# Mutating a minibinder against a Roadblock/LAMTOR2 protein

The target is a bacterial Roadblock/LAMTOR2 domain-containing protein.

Target sequence: MKNDAALKAAAQAAVQSLMSRLHGVRGCVVSTEDGFEVAARAQGQGSTARLSAMASSMAALGMIAGEENQLGHCANVVVEAAEGFIVMLQAQRPGLTLVISVVASREAVLGQVLYVSREAVRTLEQA

Starting binder sequence: MKKKFYYEIDGKYYRIVLEMLPDGTLIIRITELESKEAIEENKDNVRILSEETAEKFIKIAKLLQ

This is the structural model for those sequences.
């Protein structure tokens, strides 16, 4: 059996850190590529259930869309609309790909969200 | 580097812009348009982003509301 407890603990720490270090984050989720939720945190009464279910397909579709439109290699995907943005990154582990998803309001600074999210990726890849 | 796509879905008009940043971040910017008069003619007339995929991105953007 693999040590899933250590991975869960790292994912829980990652979502907690994202929520505490960033302004304007409404929720964040670490999930598997097939949509299984590993850890999640949301501000107030927010829900991340739909985000978890969609996260892996969104990251993959974003990367495919970028490559097929000759925009180059895609490392991170951001969906931006009037009220805010969603950032999605992958963390690669042997035999398991995780997706980190962060939902942020207009108050958040995209560069800061990306920076902290990349730190979470590195932590999850090493856990 | 940017590419623009326009869709009419359920009587509403959308612009989807794909923009790749130098750091490898793909931004998918979704704007609901006030009318179809805001739609710009695309010289290529080639859709590389399918309507099915565009609908998924629009659905995701609505989670932000």
């Amino acid at each position: 059996m693999k040590n899933d407890a250590a991975l869960k603990a790292a994912a829980q720490a990652a979502v907690q850190s994202l929520m505490s270090r960033l302004h304007g984050v409404r929720g964040c989720v670490v999930s598997t590529e097939d949509g299984f939720e590993v850890a999640a945190r949301a501000q107030g009464q927010g829900s991340t259930a739909r985000l978890s279910a969609m996260a892996s397909s969104m990251a993959a579709l974003g990367m495919i869309a970028g490559e097929e439109n000759q925009l180059g290699h895609c490392a991170n995907v951001v969906v931006e609309a009037a009220e805010g943005f969603i950032v999605m990154l992958q963390a690669q582990r042997p035999g398991l790909t995780l997706v980190i998803s962060v939902v942020a309001s207009r108050e958040a600074v995209l560069g800061q969200v990306l920076y902290v999210s990349r730190e979470a990726v590195r932590t999850l890849e090493q856990a | 580097m940017k590419k623009k796509f326009y869709y009419e879905i359920d009587g509403k008009y959308y612009r989807i812009v794909l923009e790749m940043l130098p750091d490898g971040t793909l931004i998918i910017r979704i704007t609901e348009l006030e009318s179809k008069e805001a739609i710009e003619e695309n010289k290529d007339n080639v859709r590389i982003l399918s309507e099915e995929t565009a609908e998924k991105f629009i659905k995701i953007a609505k989670l932000l509301q």

All structures and binding outcomes here are computed predictions, not measurements.

## Candidate 1: I60V

I60V shortens a residue on the binder's helix that rests against target M58 and V79. Where this mutation is made, predicted affinity is preserved, and the starting design remains the current lead. Valine reaches both of the same partners, so the extra methyl group of isoleucine seems to add little.

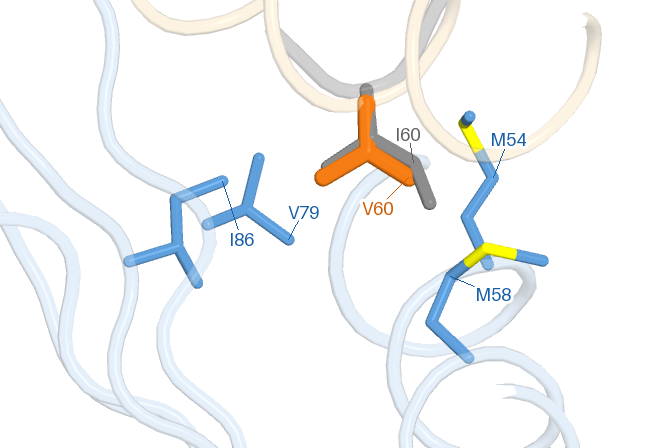
I60V, with the old side chain in gray, the new one in orange, and target M54, M58, V79 and I86 in blue. These views use one predicted model apiece and draw its polar contacts as dashes; only those that persist from model to model count as bonds in the text.

## Candidate 2: R29A

R29, on the binder's third strand, lies against target E80 and forms a salt bridge with it. Given R29A, the candidate is expected to equal the current lead, which stays in place. Alanine only grazes E80. The salt bridge may be worth little on balance, as often happens when water competes for both charges.

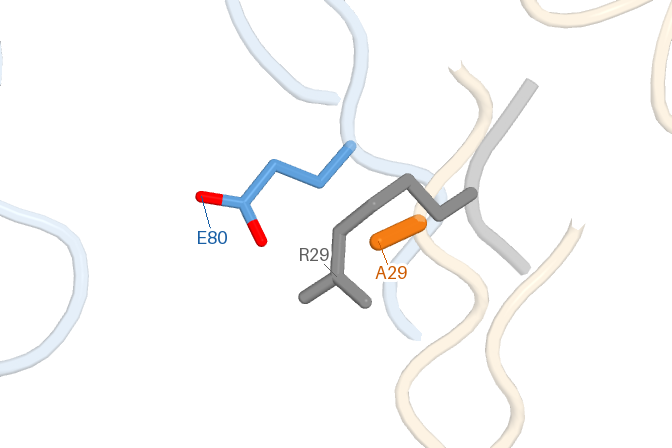
R29A beside target E80.

## Candidate 3: L64Y

L64Y puts an aromatic ring at the end of the binder's helix, where leucine contacts target G84, F85 and I86 and makes a backbone hydrogen bond to target R26. With this mutation, the modelled binder appears to bind less tightly, so leucine stays. Tyrosine lies against target R26, I86 and V103, giving up G84, F85 and the hydrogen bond. The ring is probably too large to sit where leucine does.

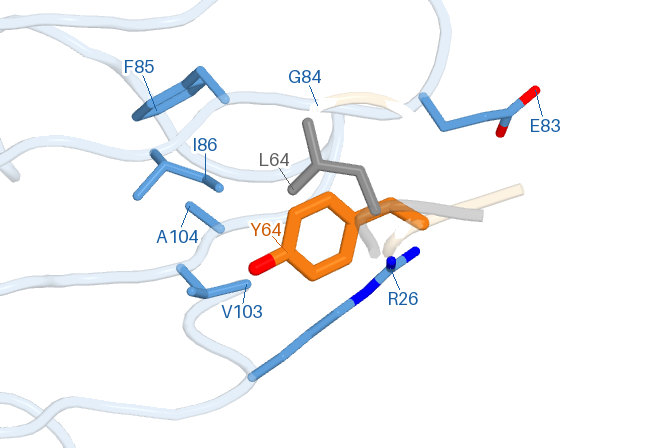
L64Y among target R26, G84, F85, I86 and V103.

## Candidate 4: L26N

On the binder's third strand, L26 touches target C74 while its backbone pairs with target N76 and V78. Where L26N is made, predicted affinity slips, and the mutation is dropped. The backbone hydrogen bonds survive, but the C74 contact does not. Strand pairing alone seems unable to replace the packing of a hydrophobic side chain here.

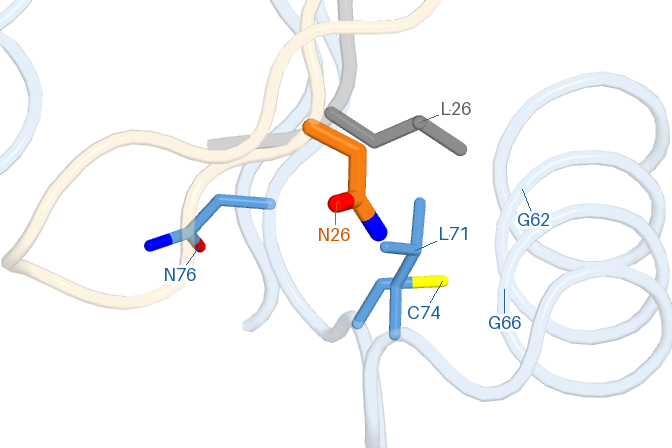
L26N near target G62, L71, C74 and N76.

## Candidate 5: I27Q

I27Q places a polar amide on the same binder strand, where isoleucine only brushes target V78, E80 and L110. This candidate is expected to fall short of the current lead and is set aside. Glutamine packs against V78 and hydrogen-bonds to E80, while binder T25 loses its hydrogen bond to target N76. Beta-branched residues such as isoleucine favor strand geometry, so the replacement may unsettle the strand despite adding contacts.

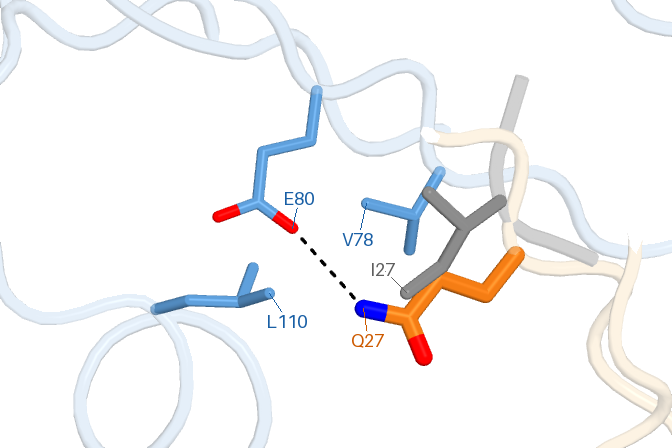
I27Q with target V78, E80 and L110.

## Candidate 6: L64V

L64V shrinks the binder leucine that sits against target G84, F85 and I86. With valine, the binder is predicted to bind just as tightly, and the lead is unchanged. Valine keeps that packing but loses the backbone hydrogen bond to target R26. Tyrosine loses this bond too, which suggests that the fit against G84 and F85 is what separates them.

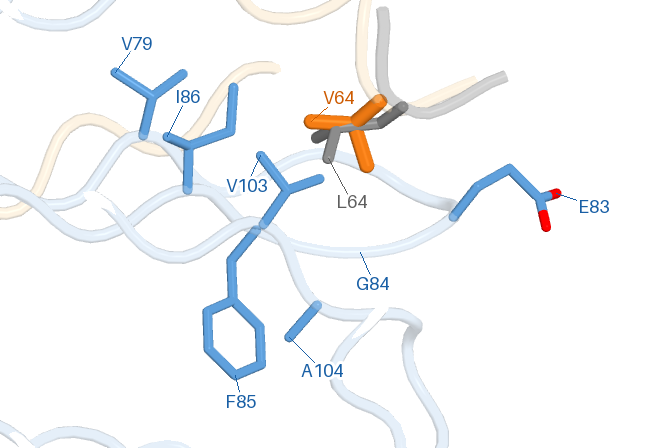
L64V among target V79, G84, F85 and I86.

## Candidate 7: L63M

L63, on the binder's helix, leans on target R50 and M54. Where L63M is made, computed affinity holds steady, so the lead keeps leucine. Methionine meets the same residues, and one medium-sized hydrophobic side chain can apparently stand in for the other.

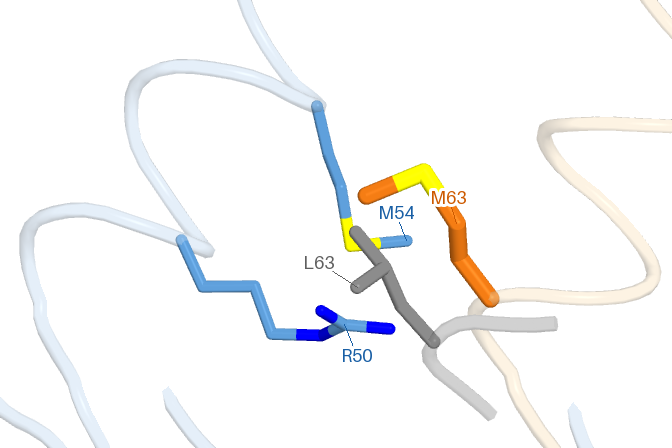
L63M beside target R50 and M54.

## Candidate 8: R29D

R29D reverses the charge of the binder arginine that forms a salt bridge with target E80. Given this mutation, the candidate is expected to bind more weakly than the current lead, and it is not kept. Aspartate puts a negative charge close to E80. Since alanine is tolerated here, repulsion is a likelier cause than the missing salt bridge.

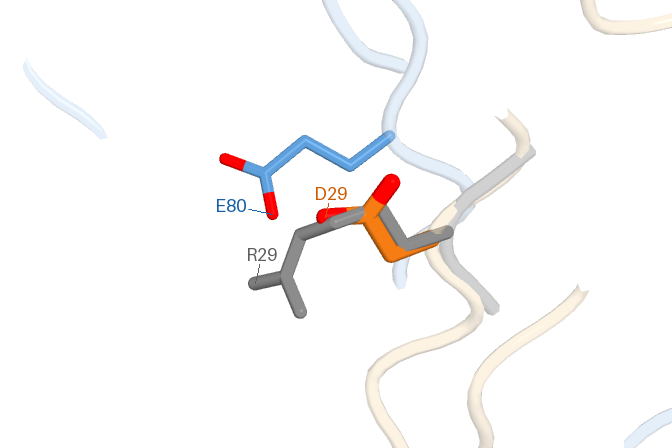
R29D beside target E80.

## Candidate 9: G24L

G24L adds a side chain at the start of the binder's third strand, where glycine makes backbone hydrogen bonds with target A75 and N76. With leucine, modelled binding appears just as tight, and the lead retains glycine. The backbone bonds persist and leucine finds no new packing, so this position seems to contribute through its main chain.

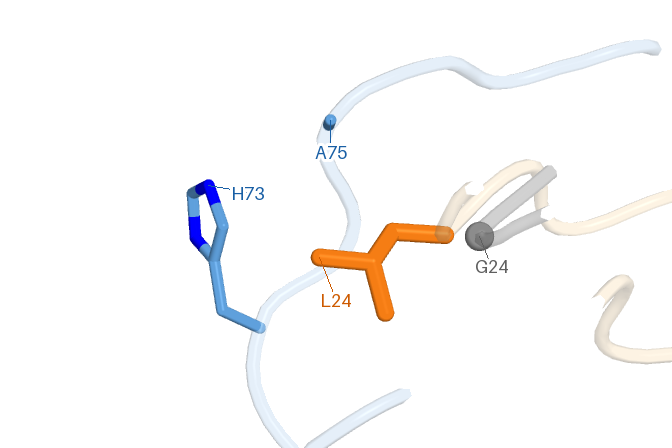
G24L near target H73 and A75.

## Candidate 10: T25Q

Binder T25, next along the strand, packs against target N76 and hydrogen-bonds to both N76 and target R118. Where T25Q is made, predicted affinity falls sharply, and threonine stays. Glutamine touches target N76 and L114 but makes neither hydrogen bond. Its polar group probably sits too far from the backbone to replace threonine's hydroxyl, and it also lacks threonine's strand-favoring branch.

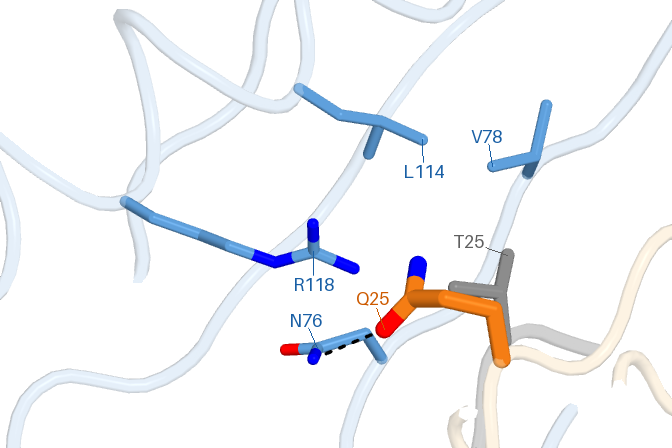
T25Q with target N76, V78, L114 and R118.

## Candidate 11: K56R

K56R exchanges one positive residue for another on the binder's helix, where lysine lies against target L61. The candidate is expected to match the current lead and does not replace it. Arginine keeps the L61 contact, plausibly because both side chains offer a similar hydrocarbon stem.

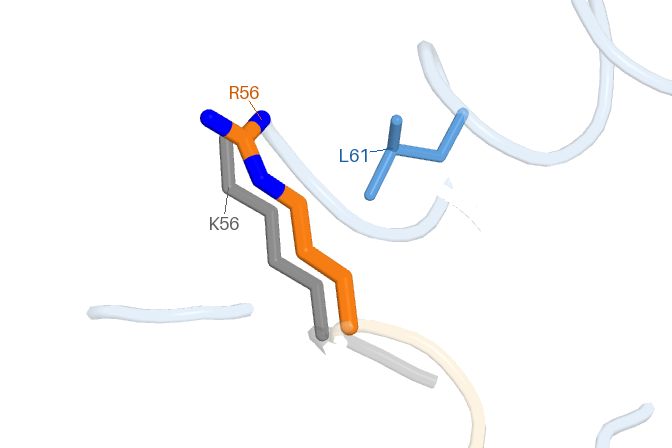
K56R beside target L61.

## Candidate 12: I28E

On the binder's third strand, I28 contacts target V79 while its backbone pairs with target V78 and E80. With I28E, the binder is predicted to bind far less tightly, and the mutation is discarded. Glutamate keeps those interactions, although binder I48 loses contact with target N69. The contacts alone hardly explain so large a drop. A likely cost is stripping water from a charged group to hold it against a hydrophobic surface.

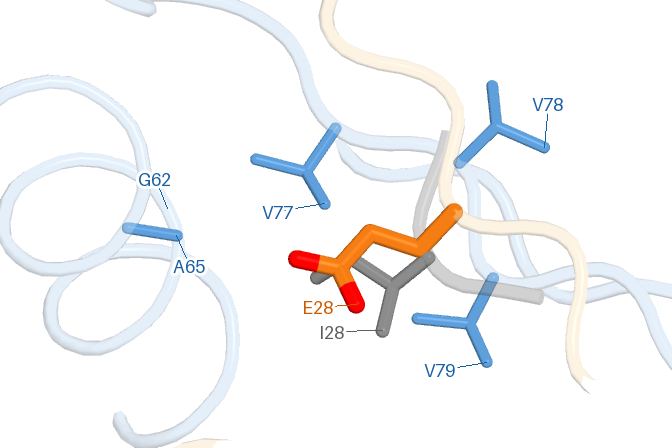
I28E among target G62, A65, V77, V78 and V79.

## Candidate 13: I60A

I60A cuts the binder isoleucine that touches target M58 and V79 back to a methyl group. Where this mutation is made, predicted affinity climbs, and the candidate becomes the current lead. Alanine keeps M58 and gives up V79, while binder L63 gains contacts with target L51 and I86. Removing bulk may let the helix settle more favorably against the target. Alanine also suits a helix better than beta-branched isoleucine or valine, which could explain why I60V brings no gain.

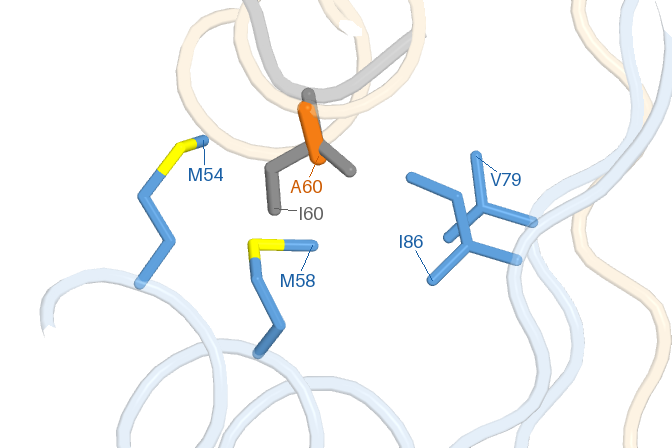
I60A with target M54, M58, V79 and I86.

## Candidate 14: I27Y

On the lead carrying I60A, I27Y enlarges the binder strand residue that lightly touches target V78, E80 and L110. Given this mutation, the candidate is expected to fall far short of the current lead, so isoleucine stays.

Tyrosine packs against V78 and E80 and hydrogen-bonds to E80, and binder F57 and Q65 pick up target V79 and E83, respectively. However, binder G24 loses its backbone bond to target N76, and binder L63 loses target R50 and L51. As with glutamine, closer contact here seems to disturb the fit elsewhere.

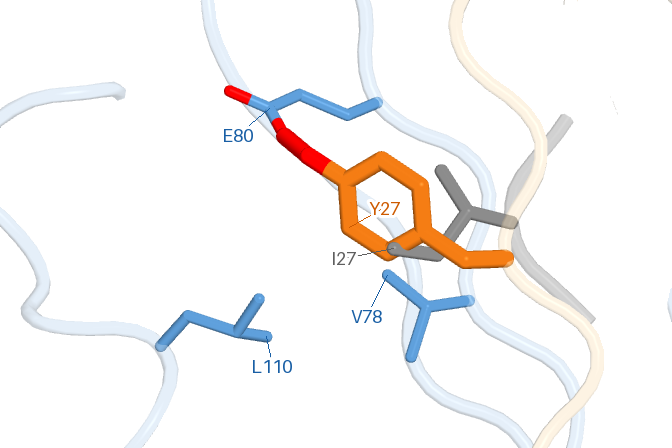
I27Y with target V78, E80 and L110.

## Candidate 15: K59E

K59E reverses a charge on the binder's helix, where lysine rests on target M54. With glutamate, the modelled binder appears to hold the target just as tightly, and the mutation is not carried forward. Glutamate makes only glancing contact with target R50 and M54, suggesting that lysine's packing contributes little.

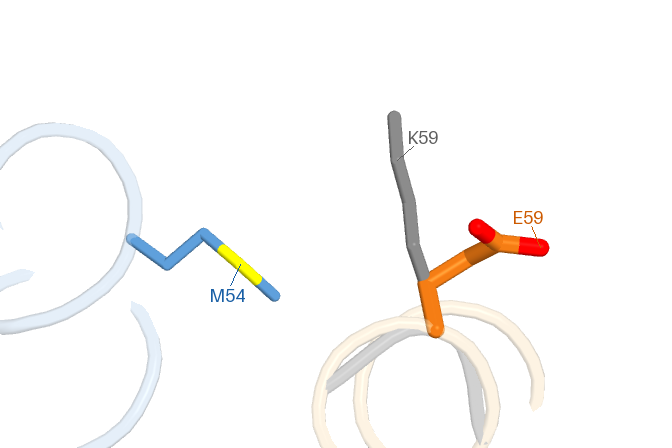
K59E beside target M54.

## Candidate 16: K3P

K3, in a loop near the binder's N terminus, packs against target N69 and hydrogen-bonds to its backbone. Where K3P is made, computed affinity rises, and the current lead now carries both I60A and K3P. Proline gives up the hydrogen bond but touches target N69 and L71. Binder L18 gains contact with N69, while binder F57 loses target A65. The added packing, perhaps helped by proline stiffening the loop, seems to outweigh the losses.

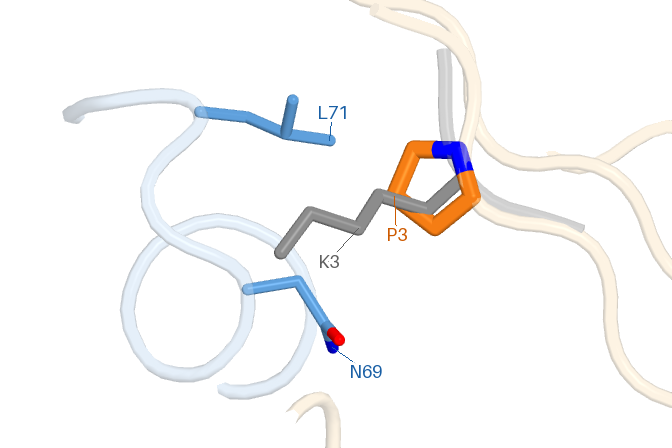
K3P beside target N69 and L71.

## Candidate 17: K59E

K59E is now made on the lead that includes K3P, where binder K59 still rests on target M54. The candidate is expected to bind about as well as the current lead, which keeps its lysine. This time glutamate holds on to M54 and forms a salt bridge with target R50. As at binder position 29, an ion pair appears to bring little net benefit.

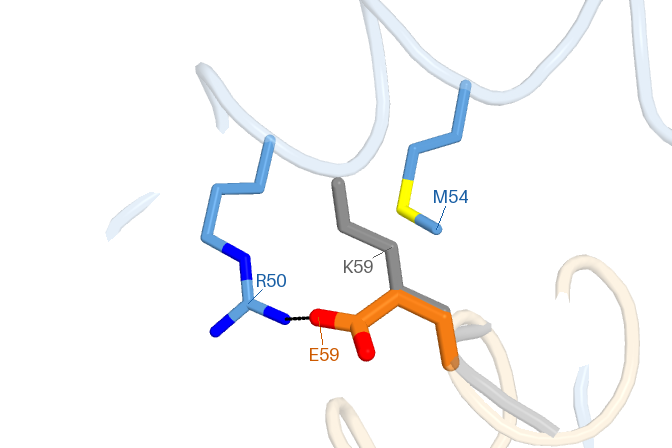
K59E with target R50 and M54.

## Candidate 18: I28V

I28V trims the binder strand residue that contacts target V79 and pairs with the backbone of target V78 and E80. With valine, the binder is predicted to bind just as tightly, and the lead is unchanged.

That backbone pairing remains, but the V79 contact goes. Binder T25 gains target V77, and binder L49 and F57 gain target A65. Meanwhile, binder P3 loses target L71, binder L18 loses A65, and binder G24 loses its backbone bond to target A75. These shifts may roughly cancel. Taken with I28E, the result suggests that hydrophobic, strand-favoring character matters more here than exact size.

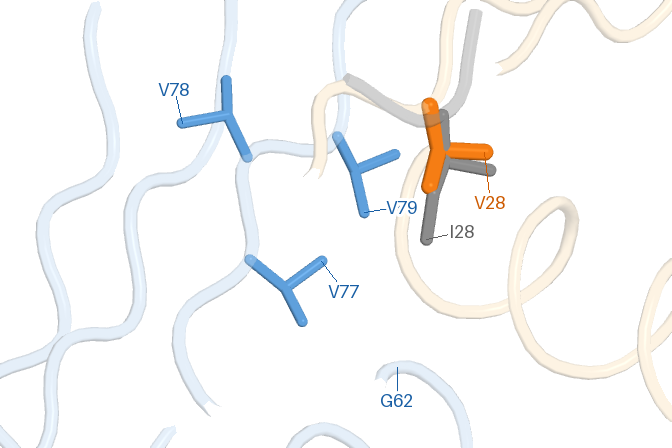
I28V among target G62, V77, V78 and V79.

## The final design: I60A and K3P

The best design overall carries I60A and K3P. It is predicted to bind far better than the starting design, and its interface is modelled with confidence.

Final binder sequence: MKPKFYYEIDGKYYRIVLEMLPDGTLIIRITELESKEAIEENKDNVRILSEETAEKFIKAAKLLQ

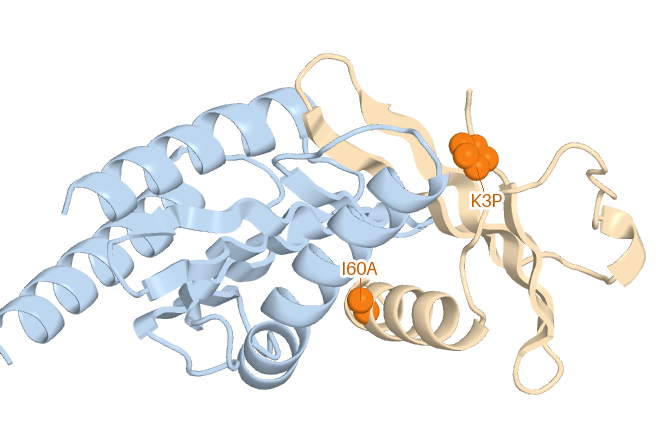
The whole final complex, with the target in pale blue, the binder in pale orange, and the side chains changed by K3P and I60A as orange spheres.

## What this target wants from a binder

The predictions favor a binder strand that pairs with the target's own, joining the backbone of binder positions 24, 26, 28 and 30 to target A75, N76, V78 and E80. Along this binder strand, they favor a short, hydrogen-bonding threonine at 25, hydrophobic leucine at 26, isoleucine at 27, and isoleucine or valine at 28. Position 24 accepts glycine or leucine, and 29 accepts arginine or alanine.

They also favor a binder helix that covers the hydrophobic surface formed by target L51, M54, M58, L61 and I86. On the helix, K56 and F57 lie against target M58 and L61, although F57 is never mutated. Small alanine does best among the residues tried at 60, with leucine or methionine at 63 and leucine or valine at 64. Near the binder's N terminus, proline is preferred to lysine at 3, where it joins binder L18 and M20 around target L71.

The predictions disfavor negative charge at binder 28 or 29, polar amides at 25, 26 or 27, and bulky tyrosine at 27 or 64. A new hydrogen bond or salt bridge is no assurance of tighter predicted binding. What they favor is intact strand pairing and nonpolar side chains sized to let their neighbors fit as well.